The target is adhesion G-protein coupled receptor G6 from Amphibalanus amphitrite.

Target sequence: MFRLTICLLVLGAALAKPAEKASDKSANHAAALKSEMLHSQKTAIEVGESRGLSDEPQPLPKPTTNSTDLRQMSYFVLNSGQYYFASTNYPNDDYPNYDYFSFVLDTASGYPMEIYCNPFDVESHPNCDYDWLQLDYTKYCGSGAFYYYGTPIVVEFSSDGSITRPGFYCRVTVP

Starting antibody Fv, numbered sequentially along each chain: VH: QVQLQESGPGLVKPSETLSLTCTVSGFSVSDDRWHWVRQAPGKGLEWLGVIYGSGQTNYNTPFTSRLTISVDTSKNQFSLKLSSVTAADTAVYYCARSEFFGFDHWGQGTLVTVSS VL: EIVLTQSPDFQSVTPKEKVTITCRASQSIKFALHWYQQKPDQSPKLLIKHASTLQSGIPSRFSGSGSGTDFTLTINSLEAEDAATYYCQQAYTPSLTFGQGTKLEIK

Folding the sequences together gives this model.
């Protein structure tokens, strides 16, 4: 005697809620990381035309290293314009399990840039402990669009061993 | 031409909630960054917060417990609610649009008086 | 929080004179500073963006300079219509702040 149980999943769209700005201890960590990078900067890669005002976002170069060490991260210096980065396989497939990439974005002018991630859909967790996109010290997971503003910005993506999502597309606007 | 217009009650009682709406014309509220700025009589400008067309907000630290900014894309409006007001909240309230966080468009302002 | 301190708070000036207003930031904000003019009973008006870029429609007698912590707004030949209060504003952090203002009056 087979029982067919129909589960009605009510999919609530969880907003991509940023982990709120961390305590003073976390803020000090992010500040120390940025200061260390300014002191130990190896080779910056200039991106975009120095005179260009592009309406269409240009893809960021792919980082050549996937390091959690700031000294080993690819360091991109962006000229005025629009750029983008996305999760692996976006838009055709979900990001893979056990994925990681990292890089640093800075502006040639020193004026802050704006990152706008839309769409954004990453495995949800109240503390973003599973899959996450981190901008400096703020982790993002779940779904929904968001803005981030600053310079330089340390970008890291990490996925764990299960549950993948469509991922994200992030536009970077440099004034 | 982008235009912003504040609307709402000019008089609010102490301990109540101040509520204002900004109507945007000539531009879509969903595509930009929308701010509230206030100015107490005879005083300087004070930034209250921003809402993005996505609904994301960022509030000036003193206001995080009392301030709510929201967007209504169907009416092309965004709104301010400031709870538990006192006489110190008496000010001209401006809505504004920013480009690279420079306020290039302002409403004409509306005076809100907090008084019994 | 980034505090912006303007100087002077008030200045009485003669038409055709060169006028200088300063804004000092409590930490480096690089070039992320804007200047506004506000006439009595009017909304503020953007004059200078990114420390030195003149906003469209603003007279060329206005100029801005500086970077890091020290910024200057200059009016090279003051007009009577320039009687107003002037504010600097930082855009380096997402928590935007204004200076306290500098009021100019015409003698």
């Amino acid at each position: 005697m087979f029982r067919l149980t129909i589960c009605l999943l009510v999919l609530g769209a969880a907003l991509a809620k940023p982990a709120e700005k961390a305590s003073d201890k976390s803020a000090n960590h992010a500040a120390a990381l940025k200061s260390e990078m300014l002191h130990s900067q190896k080779t910056a890669i200039e991106v975009g035309e120095s005179r260009g005002l592009s309406d269409e976002p240009q893809p960021l170069p792919k980082p050549t290293t996937n390091s959690t060490d700031l000294r080993q991260m690819s360091y991109f210096v962006l000229n005025s314009g629009q750029y983008y980065f996305a999760s692996t396989n976006y838009p055709n497939d979900d990001y893979p399990n056990y994925d990681y990439f990292s890089f640093v974005l800075d502006t040639a002018s020193g004026y802050p840039m704006e990152i706008y991630c839309n769409p954004f859909d990453v495995e949800s967790h109240p503390n973003c402990d599973y899959d996450w996109l981190q901008l400096d010290y703020t982790k993002y997971c779940g779904s929904g669009a968001f803005y981030y503003y600053g310079t330089p910005i340390v970008v890291e993506f990490s996925s764990d061993g299960s549950i993948t999502r469509p991922g994200f597309y992030c536009r970077v606007t440099v004034p | 031409q982008v235009q912003l217009q504040e609307s709402g009650p000019g008089l609010v009682k102490p301990s109540e909630t101040l509520s204002l709406t900004c109507t945007v014309s000539g531009f879509s509220v969903s595509d930009d960054r929308w701010h509230w700025v206030r100015q107490a009589p005879g005083k300087g400008l004070e930034w209250l917060g921003v809402i993005y067309g996505s609904g994301q907000t960022n509030y000036n630290t003193p206001f995080t417990s009392r301030l709510t900014i929201s967007v209504d894309t169907s009416k092309n409006q965004f709104s301010l609610k400031l709870s538990s007001v006192t006489a110190a909240d008496t000010a001209v309230y401006y809505c504004a649009r920013s480009e690279f966080f420079g306020f290039d468009h302002w409403g004409q302002g509306t005076l809100v008086t907090v008084s019994s | 929080e980034i505090v912006l301190t303007q100087s002077p708070d008030f200045q009485s000036v003669t038409p055709k004179e060169k006028v200088t207003i300063t804004c000092r930031a409590s930490q480096s904000i690089k070039f992320a500073l804007h200047w506004y003019q506000q006439k009595p009973d009017q909304s503020p008006k953007l004059l200078i963006k990114h420390a030195s870029t003149l906003q469209s429609g603003i007279p060329s007698r206005f100029s801005g300079s500086g970077s890091g912590t020290d910024f200057t707004l200059t009016i090279n030949s003051l007009e009577a219509e320039d009687a107003a209060t002037y504010y600097c504003q930082q855009a380096y952090t997402p928590s935007l702040t204004f200076g306290q203002g500098t009021k100019l009056e015409i003698k």

All structures and binding effects here are computed from a model's assessment of the interface, not measured.

## Light 30 to arginine

Light Lys30, in CDR-L1, rests against target Gly110. What happens on mutating light lysine 30 to arginine?

Prediction: The modelled interface improves, and this candidate becomes the parent. Arg30 keeps the Gly110 contact and adds a salt bridge to target Asp106, while light Tyr92 gains a hydrogen bond to the backbone of target Thr151. Arginine's longer reach and broad charged tip probably let it meet an acid that lysine misses.

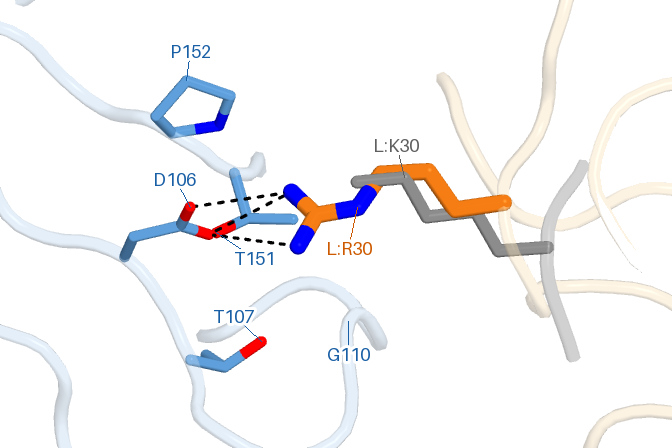
Light lysine 30 (gray) to arginine (orange), with target residues including Asp106, Gly110 and Thr151 in blue. Here and below, any dashes link polar atoms that lie close in one sampled model; the text follows the consensus of the predictions, so the two can differ.

## Heavy 33 and light 30

Heavy Arg33, in CDR-H1, forms a salt bridge with target Glu114, as light Arg30 does with target Asp106. What comes of changing heavy arginine 33 to tyrosine and light arginine 30 to asparagine?

Prediction: Computed binding goes down sharply, and the parent stays. The model cannot place this antibody reliably. Losing the positive charges facing those acids is a plausible cause, though the mutations cannot be judged separately.

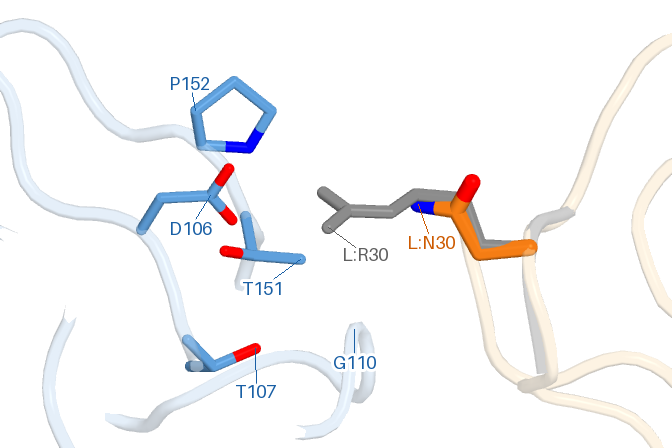
Light arginine 30 to asparagine, overlaid on the parent's pose near target Asp106 and Gly110.

## Heavy 56 to proline

In CDR-H2, heavy Gln56 lies against target Tyr147 and hydrogen bonds to its backbone. How does heavy glutamine 56 to proline fare?

Prediction: The modelled interface deteriorates, so glutamine stays. Proline still touches Tyr147 but has no polar side chain to bond with its backbone. Heavy Tyr52 picks up packing and a hydrogen bond with target Glu114, apparently too little to compensate.

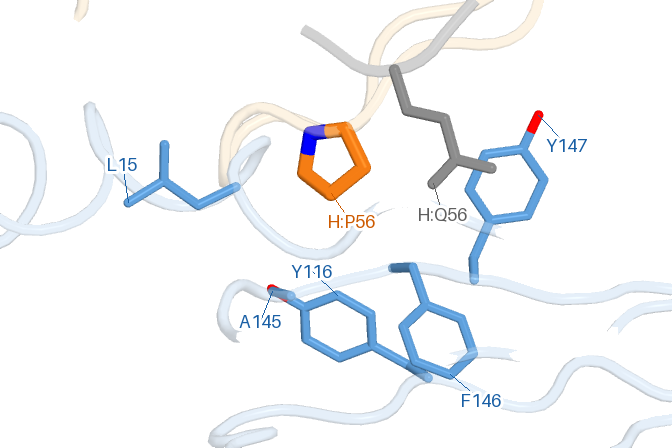
Heavy glutamine 56 to proline, beside target Phe146 and Tyr147.

## Light 31 to aspartate

Light Phe31, in CDR-L1, only grazes the target loop of Ser109, Gly110 and Tyr111. What does light phenylalanine 31 to aspartate do?

Prediction: Computed binding is about unchanged, and the parent is kept. Asp31 settles against target Tyr111 and hydrogen bonds to its backbone. The cost of drawing a charged group out of water may cancel that gain.

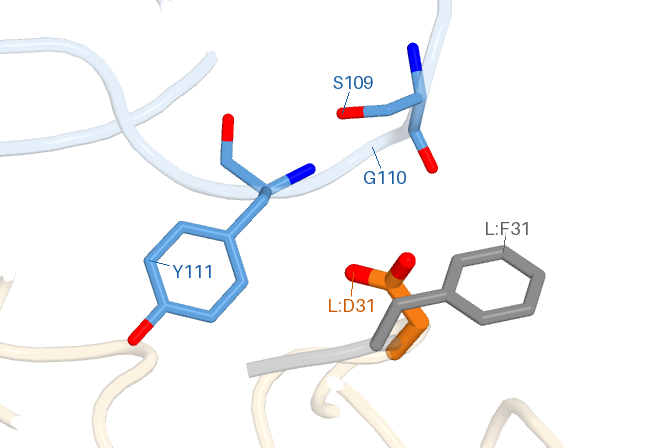
Light phenylalanine 31 to aspartate, with target Ser109, Gly110 and Tyr111.

## Heavy 33 and 52

Heavy Arg33 pairs with target Glu114, and heavy Tyr52, in CDR-H2, leans on target Tyr147. What if heavy arginine 33 to phenylalanine is combined with heavy tyrosine 52 to arginine?

Prediction: The pair is predicted to diminish binding greatly and is dropped. With no dependable structure, new contacts are unknown. An arginine at 52 seemingly cannot make up for removing the original charge and ring from their places.

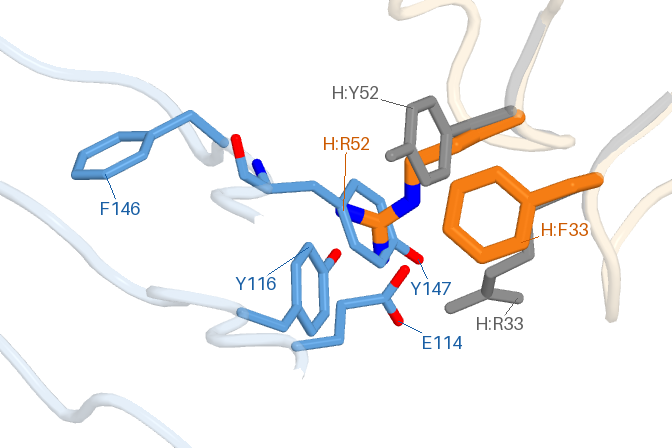
Heavy arginine 33 to phenylalanine and tyrosine 52 to arginine, overlaid on the parent's pose near target Glu114 and Tyr147.

## Heavy 56 and light 31

Heavy Gln56 bonds to the backbone of target Tyr147, while light Phe31 skims the target loop around Gly110. What follows from heavy glutamine 56 to tryptophan plus light phenylalanine 31 to threonine?

Prediction: Computed binding goes up, and both mutations enter the parent. Light Thr31 hydrogen bonds to the backbone of target Ser109. Heavy Trp56 touches Tyr147 but gives up the backbone bond. Heavy Tyr52 and Phe100 now contact target Glu114, the tyrosine with a hydrogen bond. This candidate alone cannot show which mutation helps.

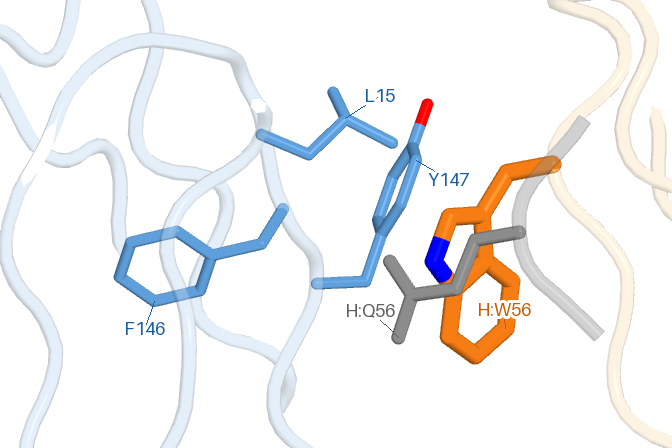
Heavy glutamine 56 to tryptophan, with target Leu15, Phe146 and Tyr147.

## Light 92 and 94

In CDR-L3, light Tyr92 bonds to the backbone of target Thr151, and light Pro94 sits against target Tyr149. How do light tyrosine 92 to leucine and light proline 94 to alanine perform together?

Prediction: The modelled interface deteriorates badly, leaving the antibody's position uncertain, and neither mutation is kept. Leucine lacks tyrosine's hydroxyl and alanine lacks proline's rigidity, so either could unsettle this loop.

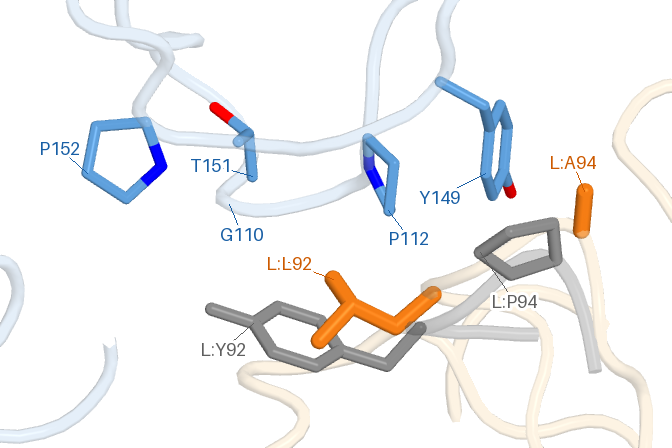
Light tyrosine 92 to leucine and proline 94 to alanine, overlaid on the parent's pose near target Tyr149 and Thr151.

## Heavy 52 to alanine

Heavy Tyr52 now touches target Tyr147 and Glu114, hydrogen bonding to the latter. What is the effect of heavy tyrosine 52 to alanine?

Prediction: Computed binding falls steeply, so tyrosine remains. No trustworthy complex emerges, but a methyl group presumably cannot fill the space the ring occupies against Tyr147.

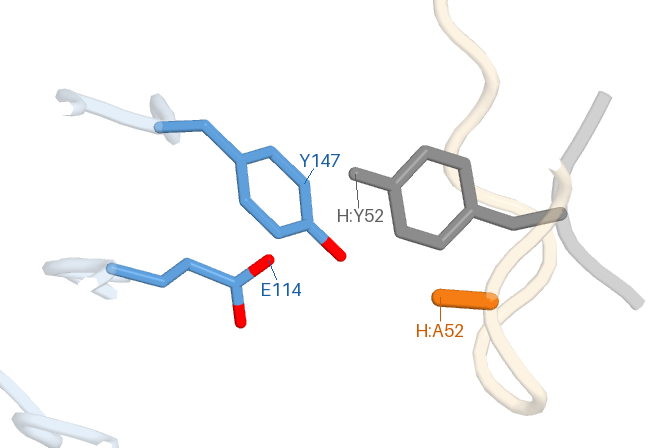
Heavy tyrosine 52 to alanine, beside target Glu114 and Tyr147.

## Light 30 to proline

Light Arg30 pairs with target Asp106 and touches target Gly110. Where does light arginine 30 to proline lead?

Prediction: This mutation is predicted to diminish binding severely and is set aside. The model settles on no clear arrangement. Proline cannot form the salt bridge and may also distort CDR-L1.

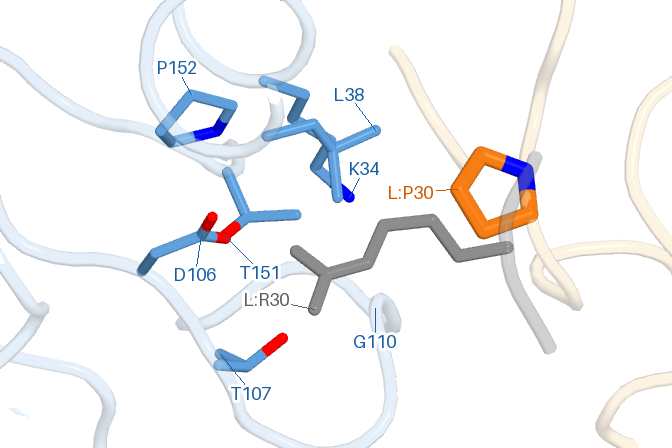
Light arginine 30 to proline, with target Leu38, Asp106 and Gly110.

## Light 92 and 93

Light Tyr92 bonds to the backbone of target Thr151, whereas light Thr93 only brushes target Tyr149. What about light tyrosine 92 to arginine with light threonine 93 to arginine?

Prediction: Computed binding goes far down, with no reliable placement, and the parent stands. The cause could be the missing tyrosine, the adjacent positive charges, or both.

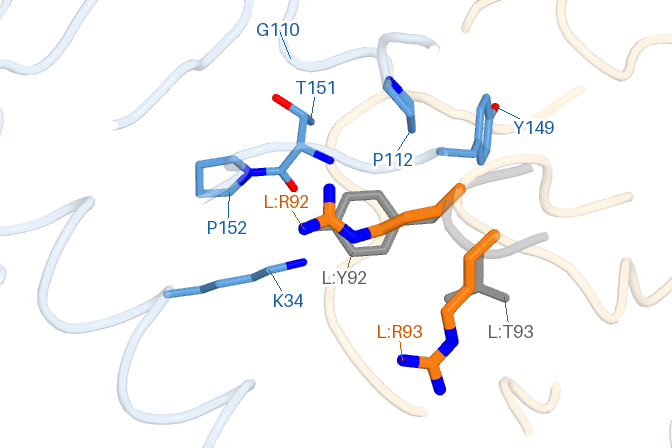
Light tyrosine 92 and threonine 93 each to arginine, overlaid on the parent's pose near target Tyr149 and Thr151.

## Light 30 to lysine

Light Arg30 still contacts target Asp106 and Gly110. What does light arginine 30 to lysine, the starting residue, do in this parent?

Prediction: The modelled interface deteriorates greatly, and arginine is retained. Charge alone seems insufficient, which fits the starting lysine's lack of a salt bridge. The loss is larger than the earlier gain from arginine, and without a credible structure the contacts cannot explain why.

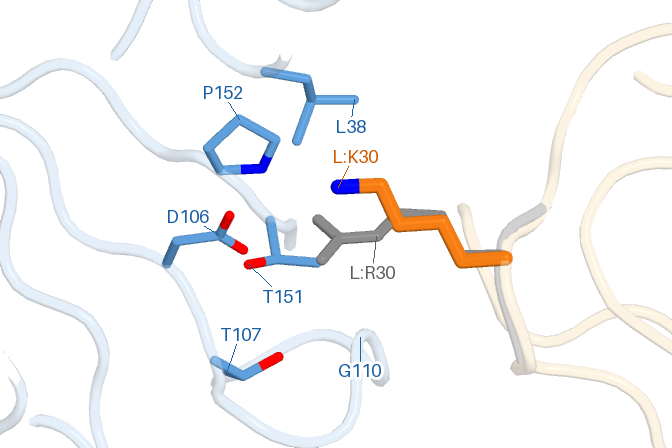
Light arginine 30 to lysine, overlaid on the parent's pose near target Leu38, Asp106 and Gly110.

## Heavy 101 and light 92

Heavy Phe101, in CDR-H3, presses on target Tyr149, and light Tyr92 bonds to target Thr151. How does heavy phenylalanine 101 to tyrosine fare alongside light tyrosine 92 to arginine?

Prediction: A large drop in computed binding rules this candidate out, and its contacts are unresolved. Suspicion falls on replacing light Tyr92, a feature of earlier poor candidates, but the added hydroxyl at heavy 101 could also contribute.

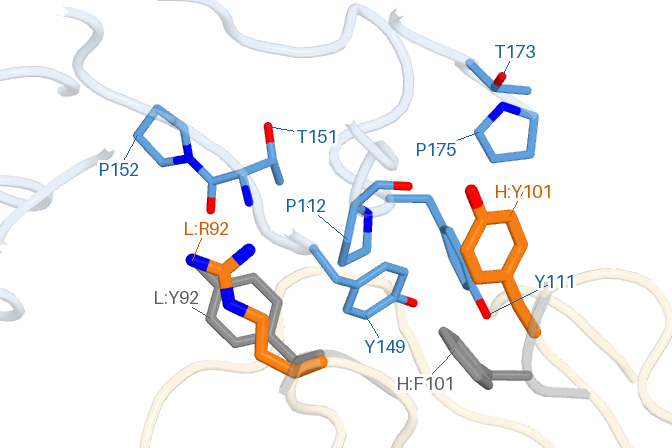
Heavy phenylalanine 101 to tyrosine and light tyrosine 92 to arginine, overlaid on the parent's pose near target Tyr149 and Thr151.

## Heavy 56 to glutamine

Heavy Trp56 lies against target Tyr147. What happens on returning heavy tryptophan 56 to glutamine?

Prediction: The reversal is predicted to boost binding, making this the parent. Gln56 regains its hydrogen bond to the Tyr147 backbone, which appears to matter more than the contacts heavy Tyr52 now loses with target Glu114. The candidate differs from the parent before tryptophan only by light Thr31, so that earlier gain can be credited to threonine.

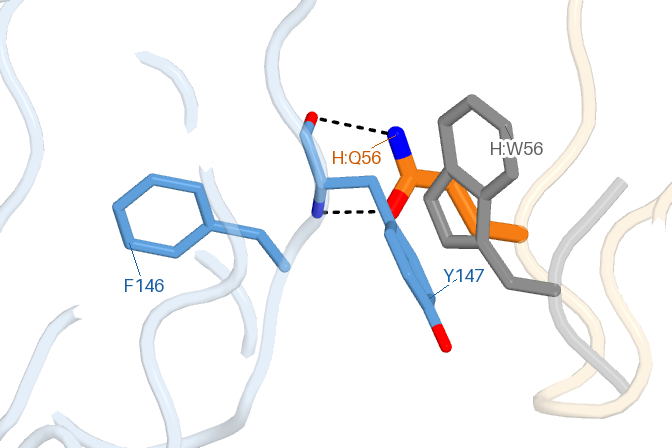
Heavy tryptophan 56 to glutamine, beside target Phe146 and Tyr147.

## Light 91 and 92

The backbone of light Ala91 hydrogen bonds to target Tyr149, and light Tyr92 bonds to the backbone of target Thr151. What results from light alanine 91 to isoleucine with light tyrosine 92 to valine?

Prediction: The modelled interface deteriorates drastically, with no convincing bound structure, and the parent is unchanged. Branched side chains may crowd CDR-L3, and valine offers no hydroxyl, but neither effect is isolated.

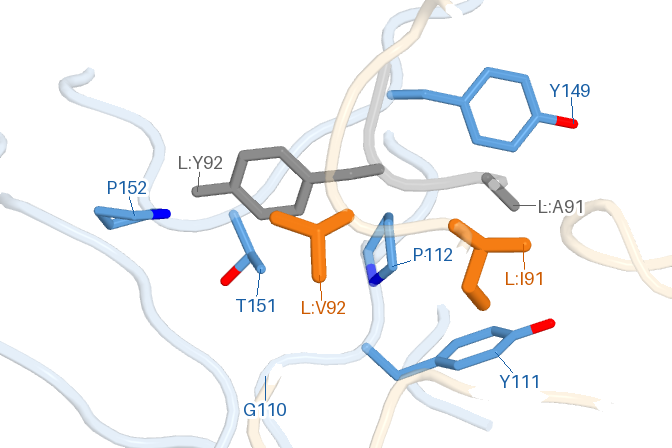
Light alanine 91 to isoleucine and tyrosine 92 to valine, with target Tyr111, Tyr149 and Thr151.

## What the target wants

The best design carries light lysine 30 to arginine and light phenylalanine 31 to threonine. Its interface is confidently modelled, and its predicted binding is far better than the start's.

Final sequence: VH: QVQLQESGPGLVKPSETLSLTCTVSGFSVSDDRWHWVRQAPGKGLEWLGVIYGSGQTNYNTPFTSRLTISVDTSKNQFSLKLSSVTAADTAVYYCARSEFFGFDHWGQGTLVTVSS VL: EIVLTQSPDFQSVTPKEKVTITCRASQSIRTALHWYQQKPDQSPKLLIKHASTLQSGIPSRFSGSGSGTDFTLTINSLEAEDAATYYCQQAYTPSLTFGQGTKLEIK

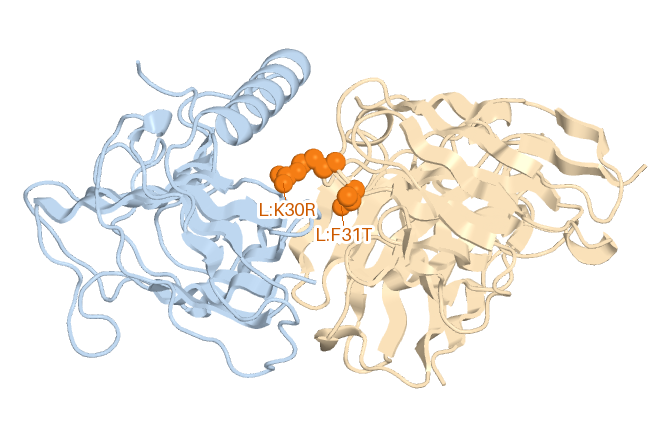
The final complex, with the target pale blue, the antibody pale orange and side chains that differ from the start as orange spheres.

The predictions favor arginine at light 30, reaching target Asp106, over lysine or proline. They also favor neutral polar side chains that bond to the target's backbone: threonine at light 31 for Ser109, and glutamine at heavy 56 for Tyr147. Aspartate at light 31 brings no predicted gain, while proline and tryptophan at heavy 56 fall short. Heavy 52 does much better with tyrosine's ring against target Tyr147 than with alanine.

Heavy Arg33, facing target Glu114, and light Tyr92, facing target Thr151, look best left alone, although each is replaced only alongside another mutation. The same caution covers heavy Phe101 and light Ala91 and Pro94 around target Tyr149. Heavy Phe100 and light Ala32, His34 and His50 complete the modelled interface around target Tyr111, but their preferences remain untested.